# Side-chain requirements of a minibinder for a LuxR-family regulator

## The starting design

The starting design is an 85-residue minibinder that lays two helices against its target, a LuxR-family two-component transcriptional regulator from Acidobacteriota. All structures and outcomes here come from computation, and none from experiment.

Target sequence: MLEFETTTAVTTVVLADDHAIVREGIAALCAANGMRILGQVSDGMAAVQMIEELRPDFAILDLHMPQITGVEAIRRLRLNHCQAKLMILSISREEGTVMEALRAGADAYLLKDGPSRHLLDAISFVRDGGVYVSPMLRGAGLFTKSEKTRAEDPLAALSPREMEVFSYLVNGLRAKDIADLLEISPKTVDTYRASLMRKLNVHDLVGLVKFAIERNLTTTSSSTSTSAPR

Starting binder: NKKKDDDDDDEKEKKKTKRLLGQVMKIHAQLFPRFLKLLGNYAKLVEKPNEDNQEELKKAKETAEKYKQVLAMMEKRIRKLQKKL

The predicted pose of the binder on its target:
Amino acid sequence: MLEFETTTAVTTVVLADDHAIVREGIAALCAANGMRILGQVSDGMAAVQMIEELRPDFAILDLHMPQITGVEAIRRLRLNHCQAKLMILSISREEGTVMEALRAGADAYLLKDGPSRHLLDAISFVRDGGVYVSPMLRGAGLFTKSEKTRAEDPLAALSPREMEVFSYLVNGLRAKDIADLLEISPKTVDTYRASLMRKLNVHDLVGLVKFAIERNLTTTSSSTSTSAPR
Amino acid sequence: NKKKDDDDDDEKEKKKTKRLLGQVMKIHAQLFPRFLKLLGNYAKLVEKPNEDNQEELKKAKETAEKYKQVLAMMEKRIRKLQKKL
Repeated sequence: MLEFETTTAVTTVVLADDHAIVREGIAALCAANGMRILGQVSDGMAAVQMIEELRPDFAILDLHMPQITGVEAIRRLRLNHCQAKLMILSISREEGTVMEALRAGADAYLLKDGPSRHLLDAISFVRDGGVYVSPMLRGAGLFTKSEKTRAEDPLAALSPREMEVFSYLVNGLRAKDIADLLEISPKTVDTYRASLMRKLNVHDLVGLVKFAIERNLTTTSSSTSTSAPR
Repeated sequence: NKKKDDDDDDEKEKKKTKRLLGQVMKIHAQLFPRFLKLLGNYAKLVEKPNEDNQEELKKAKETAEKYKQVLAMMEKRIRKLQKKL
């Protein structure tokens, strides 16, 4: 039994599911893989309280629980600056439900009827800072709304800060407002703007906005995102 | 200077805060579907691992992580703006 010996600190987990058999199964899987279960709860409010108190590395939350849902629990935890990795485990394959969970701040969305390997893969991937969605959802509801998409993301060359600045610029925020929002100087915003424009091979704001519109990276036609100054 | 001037500045700051909050929330909502699409592309690559797609797999993971970081930054800004109201 060498799960914990020398590689890393013990990974800690809180489990929340209103079905005891599911919680016990997940706990056994975690323990067999060297993780320590700090606590188990059966409702969403208890989950929020326990996660805030115990500060686990990971929390695995059922979507449907008494009191509040797993999604609402995640929303509350993120509002209170919870840094735990928050993972939903559910039977639902509905795109709207998956999107709501991810928007609330879930780091993973998994299916209860998926292989247990997916849970272990998710923990490993999320530990490295990724967001994991069950492979069983690929090509299902999440991706049927869009036309076929290129494999490469047009913003892949940008740093995270450049992507954030890009998103604000193409949606009409002024450099001063961006500087205030990011708590940096306007000169620093200009530096990011120049860098992202070079990386995207565009030469002015009009070109940047056209780049974004052509790739559906801005607001839809219903937006009034004109570059009106005042 | 005077308490009246302080009240006017507070009202201007709240109006600006409400505007920025709305803008960041809208931008976050627009960016999120792209993040989900990237996660799906990544999951697809994980399902069919081979030597030919290992660089593509690495790039997809890195890109998804960038989007997660950007969305988290925007969420932090949203929370900060909400506290000012």

Helix 1 runs from salt bridges with the target's Asp177 and Asp180, past its Tyr168, to a largely nonpolar surface around Leu102 and Val131. Helix 2 returns along the target's Asp153, Pro160 and Glu164 to Leu181 and Glu183. Each variant is built on the running best, initially this design, and compared with it.

## The middle of the interface

Carrying F35Y, the modelled complex appears about as stable as the running best. The binder's Phe35 packs against the target's Val131, whereas the more polar tyrosine finds no steady partner. The binder moves and other packing is lost, so the contacts do not explain the tie. The edit is not kept.

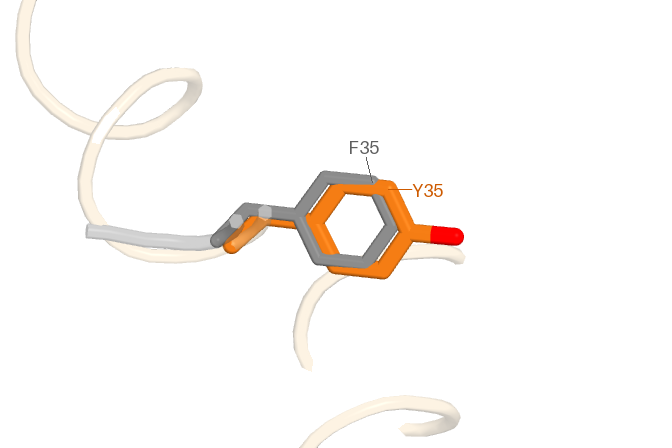
F35Y, with the old side chain gray and the new one orange; target residues, blue in these close-ups, are too distant to be drawn here. Only one of the repeated predictions is pictured each time, with dashes for its possible hydrogen bonds; the text follows the consensus of the predictions, so the two can differ.

Predicted binding with K61G and T63K worsens. Binder position 61 has no steady contact either way, and Lys63 packs on the target's Asp153 as threonine does. The pose changes, taking the binder's Phe32 off the target's Leu102, and its Phe35 and Leu39 off Val131. Glycine may loosen the helix, or the longer lysine may displace it. Both edits are dropped.

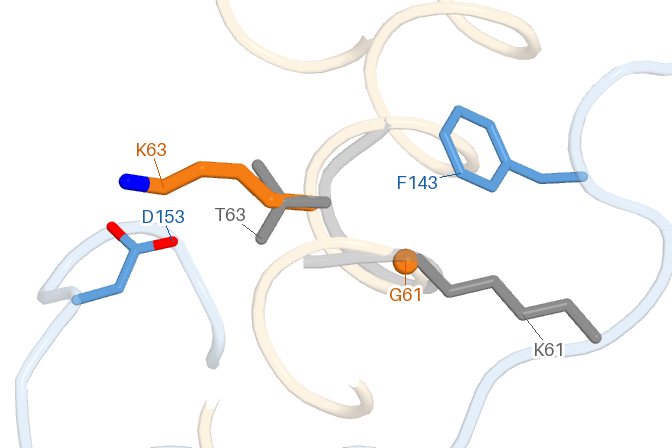
T63K and K61G with the target's Phe143 and Asp153.

In the L31W variant, the predicted interaction is strengthened. The binder's Leu31 only grazes the target's Ser167, but in an adjusted pose tryptophan lies against Leu155, Met163, Phe166 and Ser167. Its broad ring probably covers a mostly hydrophobic patch that leucine cannot reach. This variant becomes the running best.

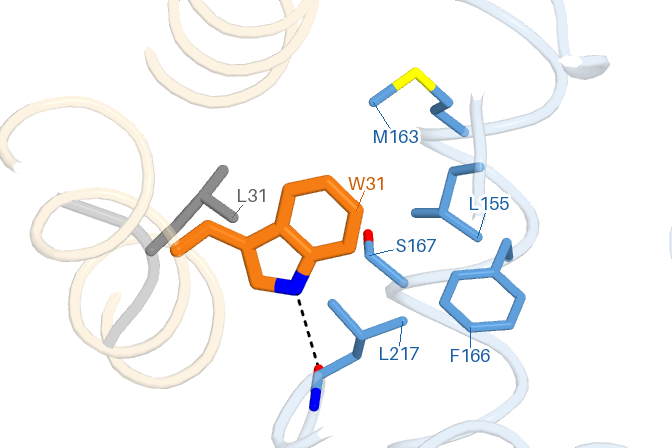
L31W with the target's Leu155, Met163, Phe166, Ser167 and Leu217.

## Helix 2 and the neighbouring face of helix 1

Expected affinity after Y42W and K66Y is sharply reduced. In this comparison, neither residue at binder position 42 holds a steady contact. The binder's Lys66 hydrogen-bonds to the target backbone at Ala156 and Leu158. Tyrosine bonds to Leu155 and Leu158 instead and packs more widely, but the binder shifts and its Val70 leaves the target's Glu164. Lost charge or added bulk could be responsible, and neither edit is retained.

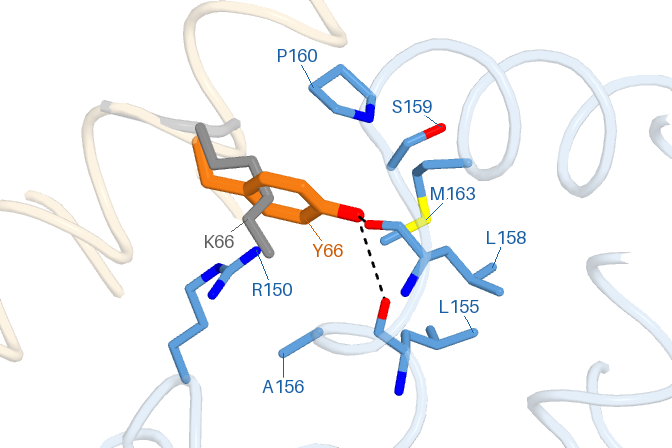
K66Y with target residues including Leu155, Ala156, Leu158 and Pro160.

Upon P33V and G40N, the complex is predicted to form about as readily. Both binder positions gain a contact as the pose changes, Val33 with the target's Met99 and Asn40 with its Arg138. These additions bring no evident net benefit, and the running best stands.

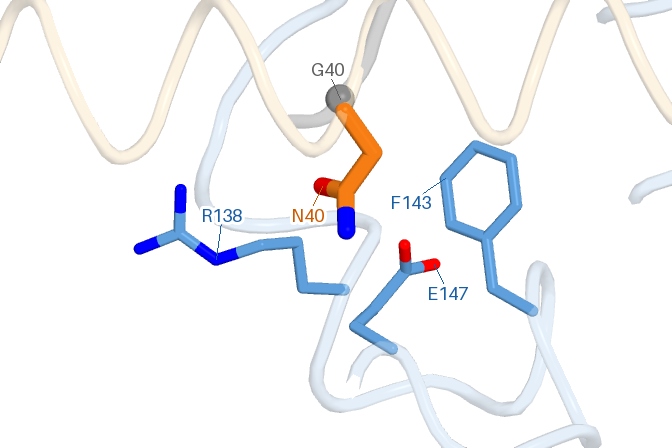
G40N with the target's Arg138, Phe143 and Glu147.

Relative to the running best, M73K with L81E greatly weakens the modelled association. The binder's Met73 packs on the target's Pro160 and Glu164. Lysine forms a salt bridge with Glu164 but sits near the like-charged Arg161, and the binder's Arg77 trades its own Glu164 bridge for one with Glu183. Meanwhile, glutamate at binder position 81 gives up leucine's packing on the target's Leu181. Charge may suit either site poorly, and the pair is discarded.

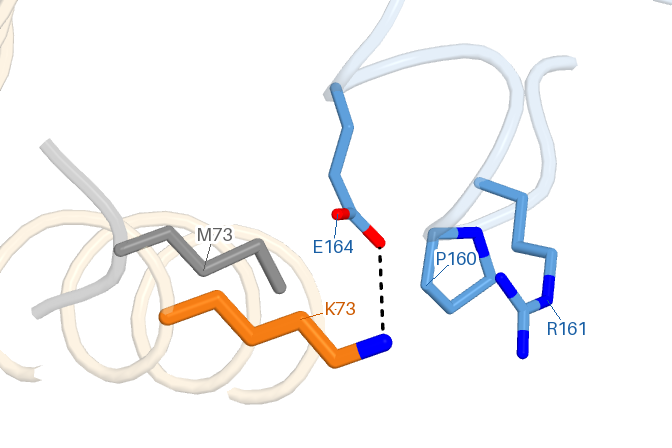
M73K with the target's Pro160, Arg161 and Glu164.

Carrying I27N and A64L, the predicted complex appears far less stable. The binder's Ile27 packs on the target's Ser167, Tyr168 and Asn171, while asparagine keeps part of that packing and hydrogen-bonds to Ser167 and Asn171. Binder Leu64 reaches the target's Ile21, where alanine has no steady contact. The pose shifts, and the salt bridge from binder Arg34 to target Asp153 breaks. The new contacts apparently fail to repay the losses, so neither edit is kept.

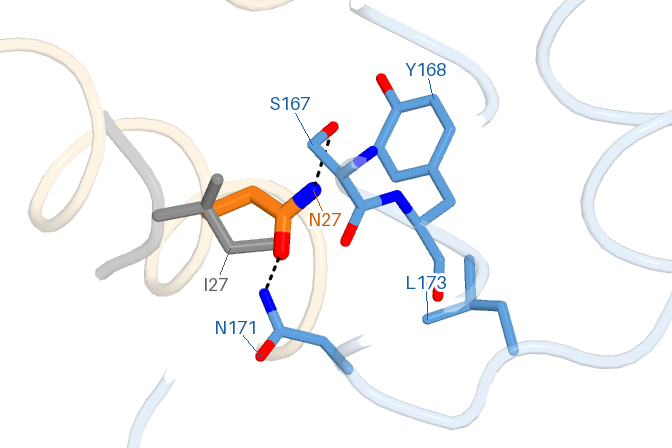
I27N with the target's Ser167, Tyr168, Asn171 and Leu173.

Computed binding with K66V worsens greatly. Valine preserves the packing on the target's Pro160 and Met163, but cannot make lysine's hydrogen bonds to the backbone of Ala156 and Leu158, and the binder repositions. Because the earlier tyrosine variant also fares badly despite bonding to that loop, the site probably favors a flexible, positively charged donor in particular. The binder keeps Lys66.

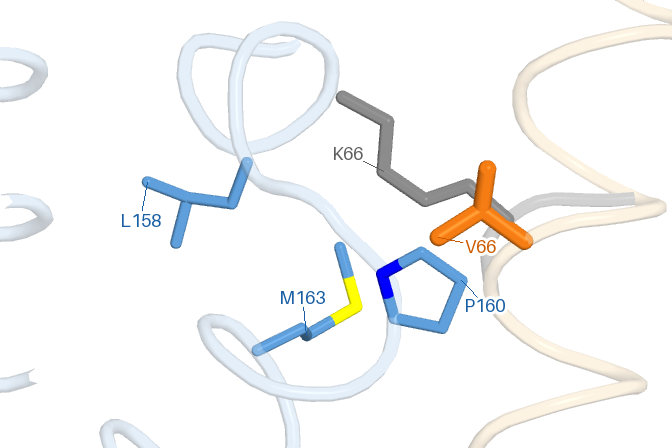
K66V with the target's Leu158, Pro160 and Met163.

In the variant with I27L and R77G, the predicted interaction is greatly weakened. No reliable pose emerges, so the new contacts cannot be described. Glycine necessarily removes binder Arg77's salt bridge to the target's Glu164 and its packing on Leu181 and Leu182, while leucine reshapes the side chain facing the target's Tyr168. Either could matter, and both edits are dropped.

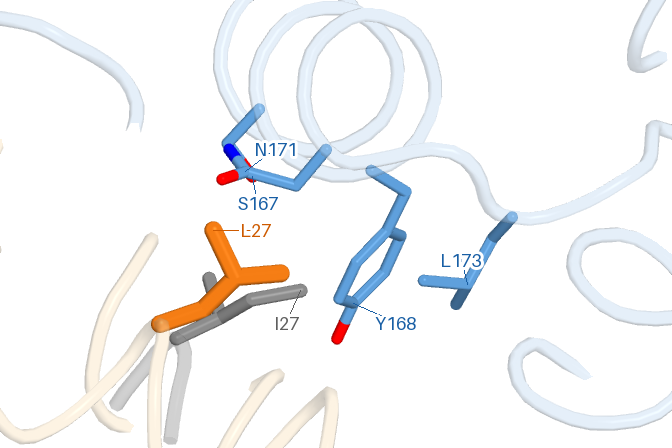
I27L with the target's Ser167, Tyr168, Asn171 and Leu173.

Expected affinity after K80Q is reduced. The binder's Lys80 forms a salt bridge with the target's Glu183, whereas neutral glutamine only brushes Glu183 and Leu181. The shifted pose adds a bridge from binder Lys16 to target Asp177, which seemingly does not compensate. Lysine is retained.

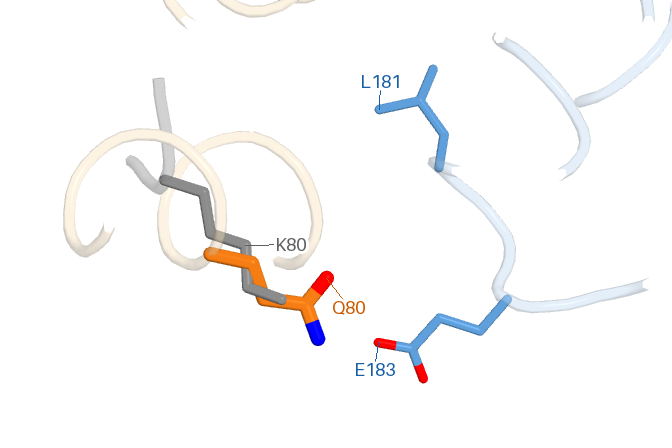
K80Q with the target's Leu181 and Glu183.

## The later turns of helix 1 and their partners

Upon K37A and K44D, the complex is predicted to form more readily. Alanine at binder position 37 gives up lysine's salt bridge to the target's Glu147 and lies only lightly against Phe143 and Thr144. At position 44, aspartate replaces a lysine with no steady contact and pairs with the target's Arg138. Matching that positive charge is a plausible source of the gain, although the two edits are not tested separately. Both enter the running best.

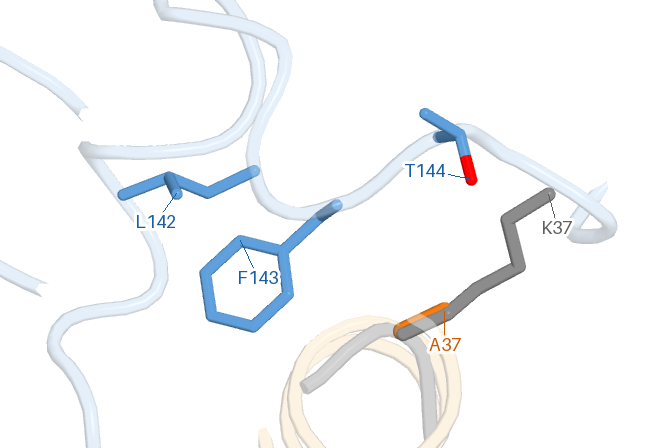
K37A with the target's Leu142, Phe143 and Thr144.

Relative to the running best, L36I leaves the modelled association essentially unaltered. Isoleucine keeps leucine's contact with the target's Leu102 and adds Phe143, while the binder's Ile27, Gln30 and Trp31 lose some contact. The site seems to accept either aliphatic shape, and leucine stays.

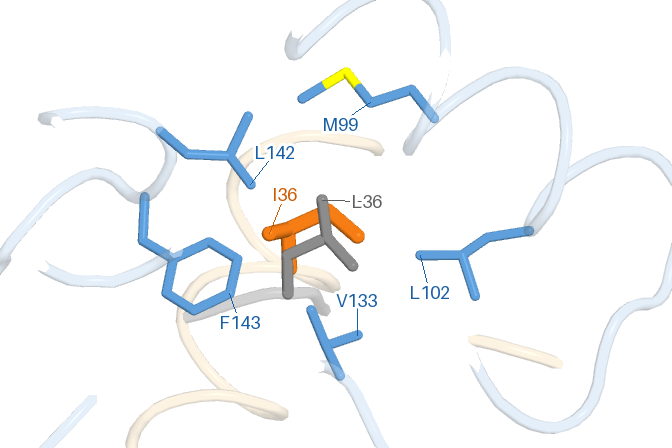
L36I with target residues including Met99, Leu102 and Phe143.

Carrying R34Q, the computed complex appears less stable. The binder's Arg34 forms a salt bridge with the target's Asp153 and packs on Pro154 and Leu217, whereas glutamine touches only Asn216 and Leu217. The binder's Tyr67 also loses its packing on Asp153, and its Trp31 leaves the target's Leu155. Arginine's charge probably helps hold this target loop against the binder, and the edit is not kept.

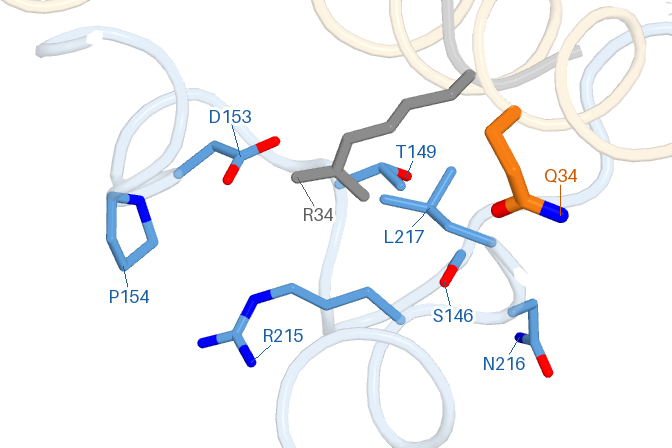
R34Q with target residues including Asp153, Pro154, Asn216 and Leu217.

Predicted binding with F32I and A37V worsens. The binder's Phe32 rests on the target's Met99 and Leu102, but isoleucine meets Val133 instead, and valine at position 37 loses even alanine's light contact. The binder settles differently, with its Phe35 off the target's Val131. The smaller residue at 32 may cover this hydrophobic surface less well, though the valine could also contribute. Neither is carried forward.

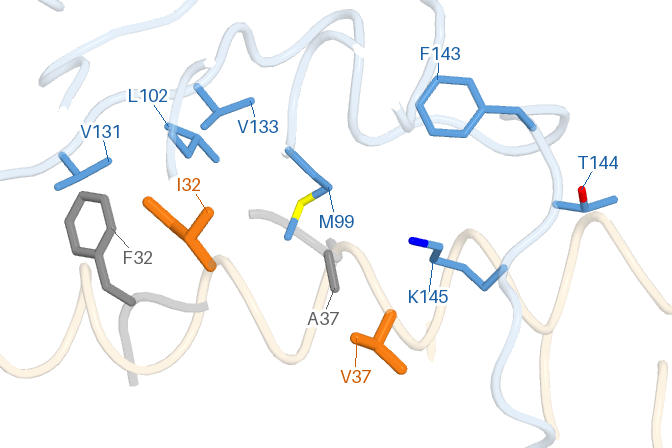
F32I and A37V with target residues including Met99, Leu102, Val133 and Phe143.

In the variant with R34E and R77H, the predicted interaction is greatly weakened. Glutamate at binder position 34 loses the salt bridge to the target's Asp153, as glutamine does, and now shares that residue's charge. Histidine at 77 hydrogen-bonds to the target's Tyr168 and the Leu181 backbone, but forfeits the bridge to Glu164. Losing both charge pairs plausibly explains the drop, and the edits are discarded.

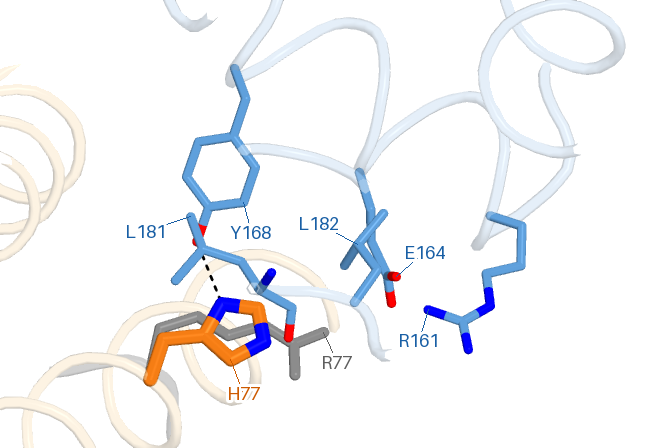
R77H with the target's Arg161, Glu164, Tyr168, Leu181 and Leu182.

## The assembled interface

The best design overall carries L31W, K37A and K44D. Its interface is modelled with confidence, and it is predicted to bind far better than the starting design.

Final binder: NKKKDDDDDDEKEKKKTKRLLGQVMKIHAQWFPRFLALLGNYADLVEKPNEDNQEELKKAKETAEKYKQVLAMMEKRIRKLQKKL

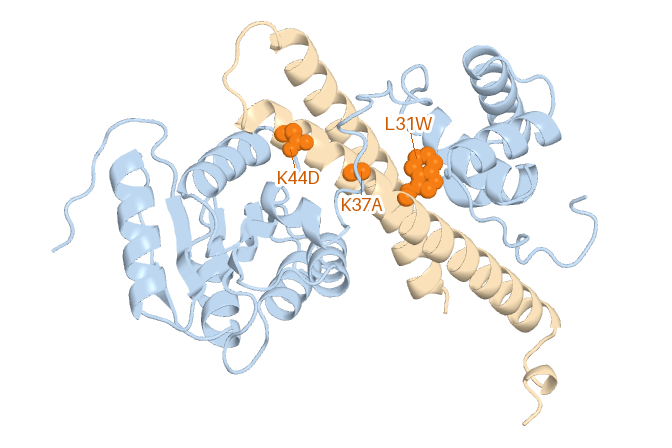
The final complex, with the target pale blue, the binder pale orange and the side chains that differ from the start as orange spheres.

## What the target asks of a binder

The predictions favor a large aromatic side chain at binder position 31, against the target's Leu155, Met163 and Phe166. They also favor positive charge at three binder positions: Arg34 for the target's Asp153, Lys66 for the backbone of Ala156 and Leu158, and Lys80 for Glu183. Position 36 accepts leucine or isoleucine, and position 35 phenylalanine or tyrosine.

Evidence from paired edits is less certain. It favors binder Asp44, facing the target's Arg138, together with Ala37. It also supports keeping the binder's Arg77 beside the target's Glu164, and the nonpolar binder residues Ile27, Phe32, Met73 and Leu81.

The predictions argue against neutralizing or reversing the binder's charges at 34, 66 and 80, and against paired edits that put glycine into helix 2 or charge its nonpolar contacts. An added contact alone is a poor guide, since several variants gain one with no predicted benefit.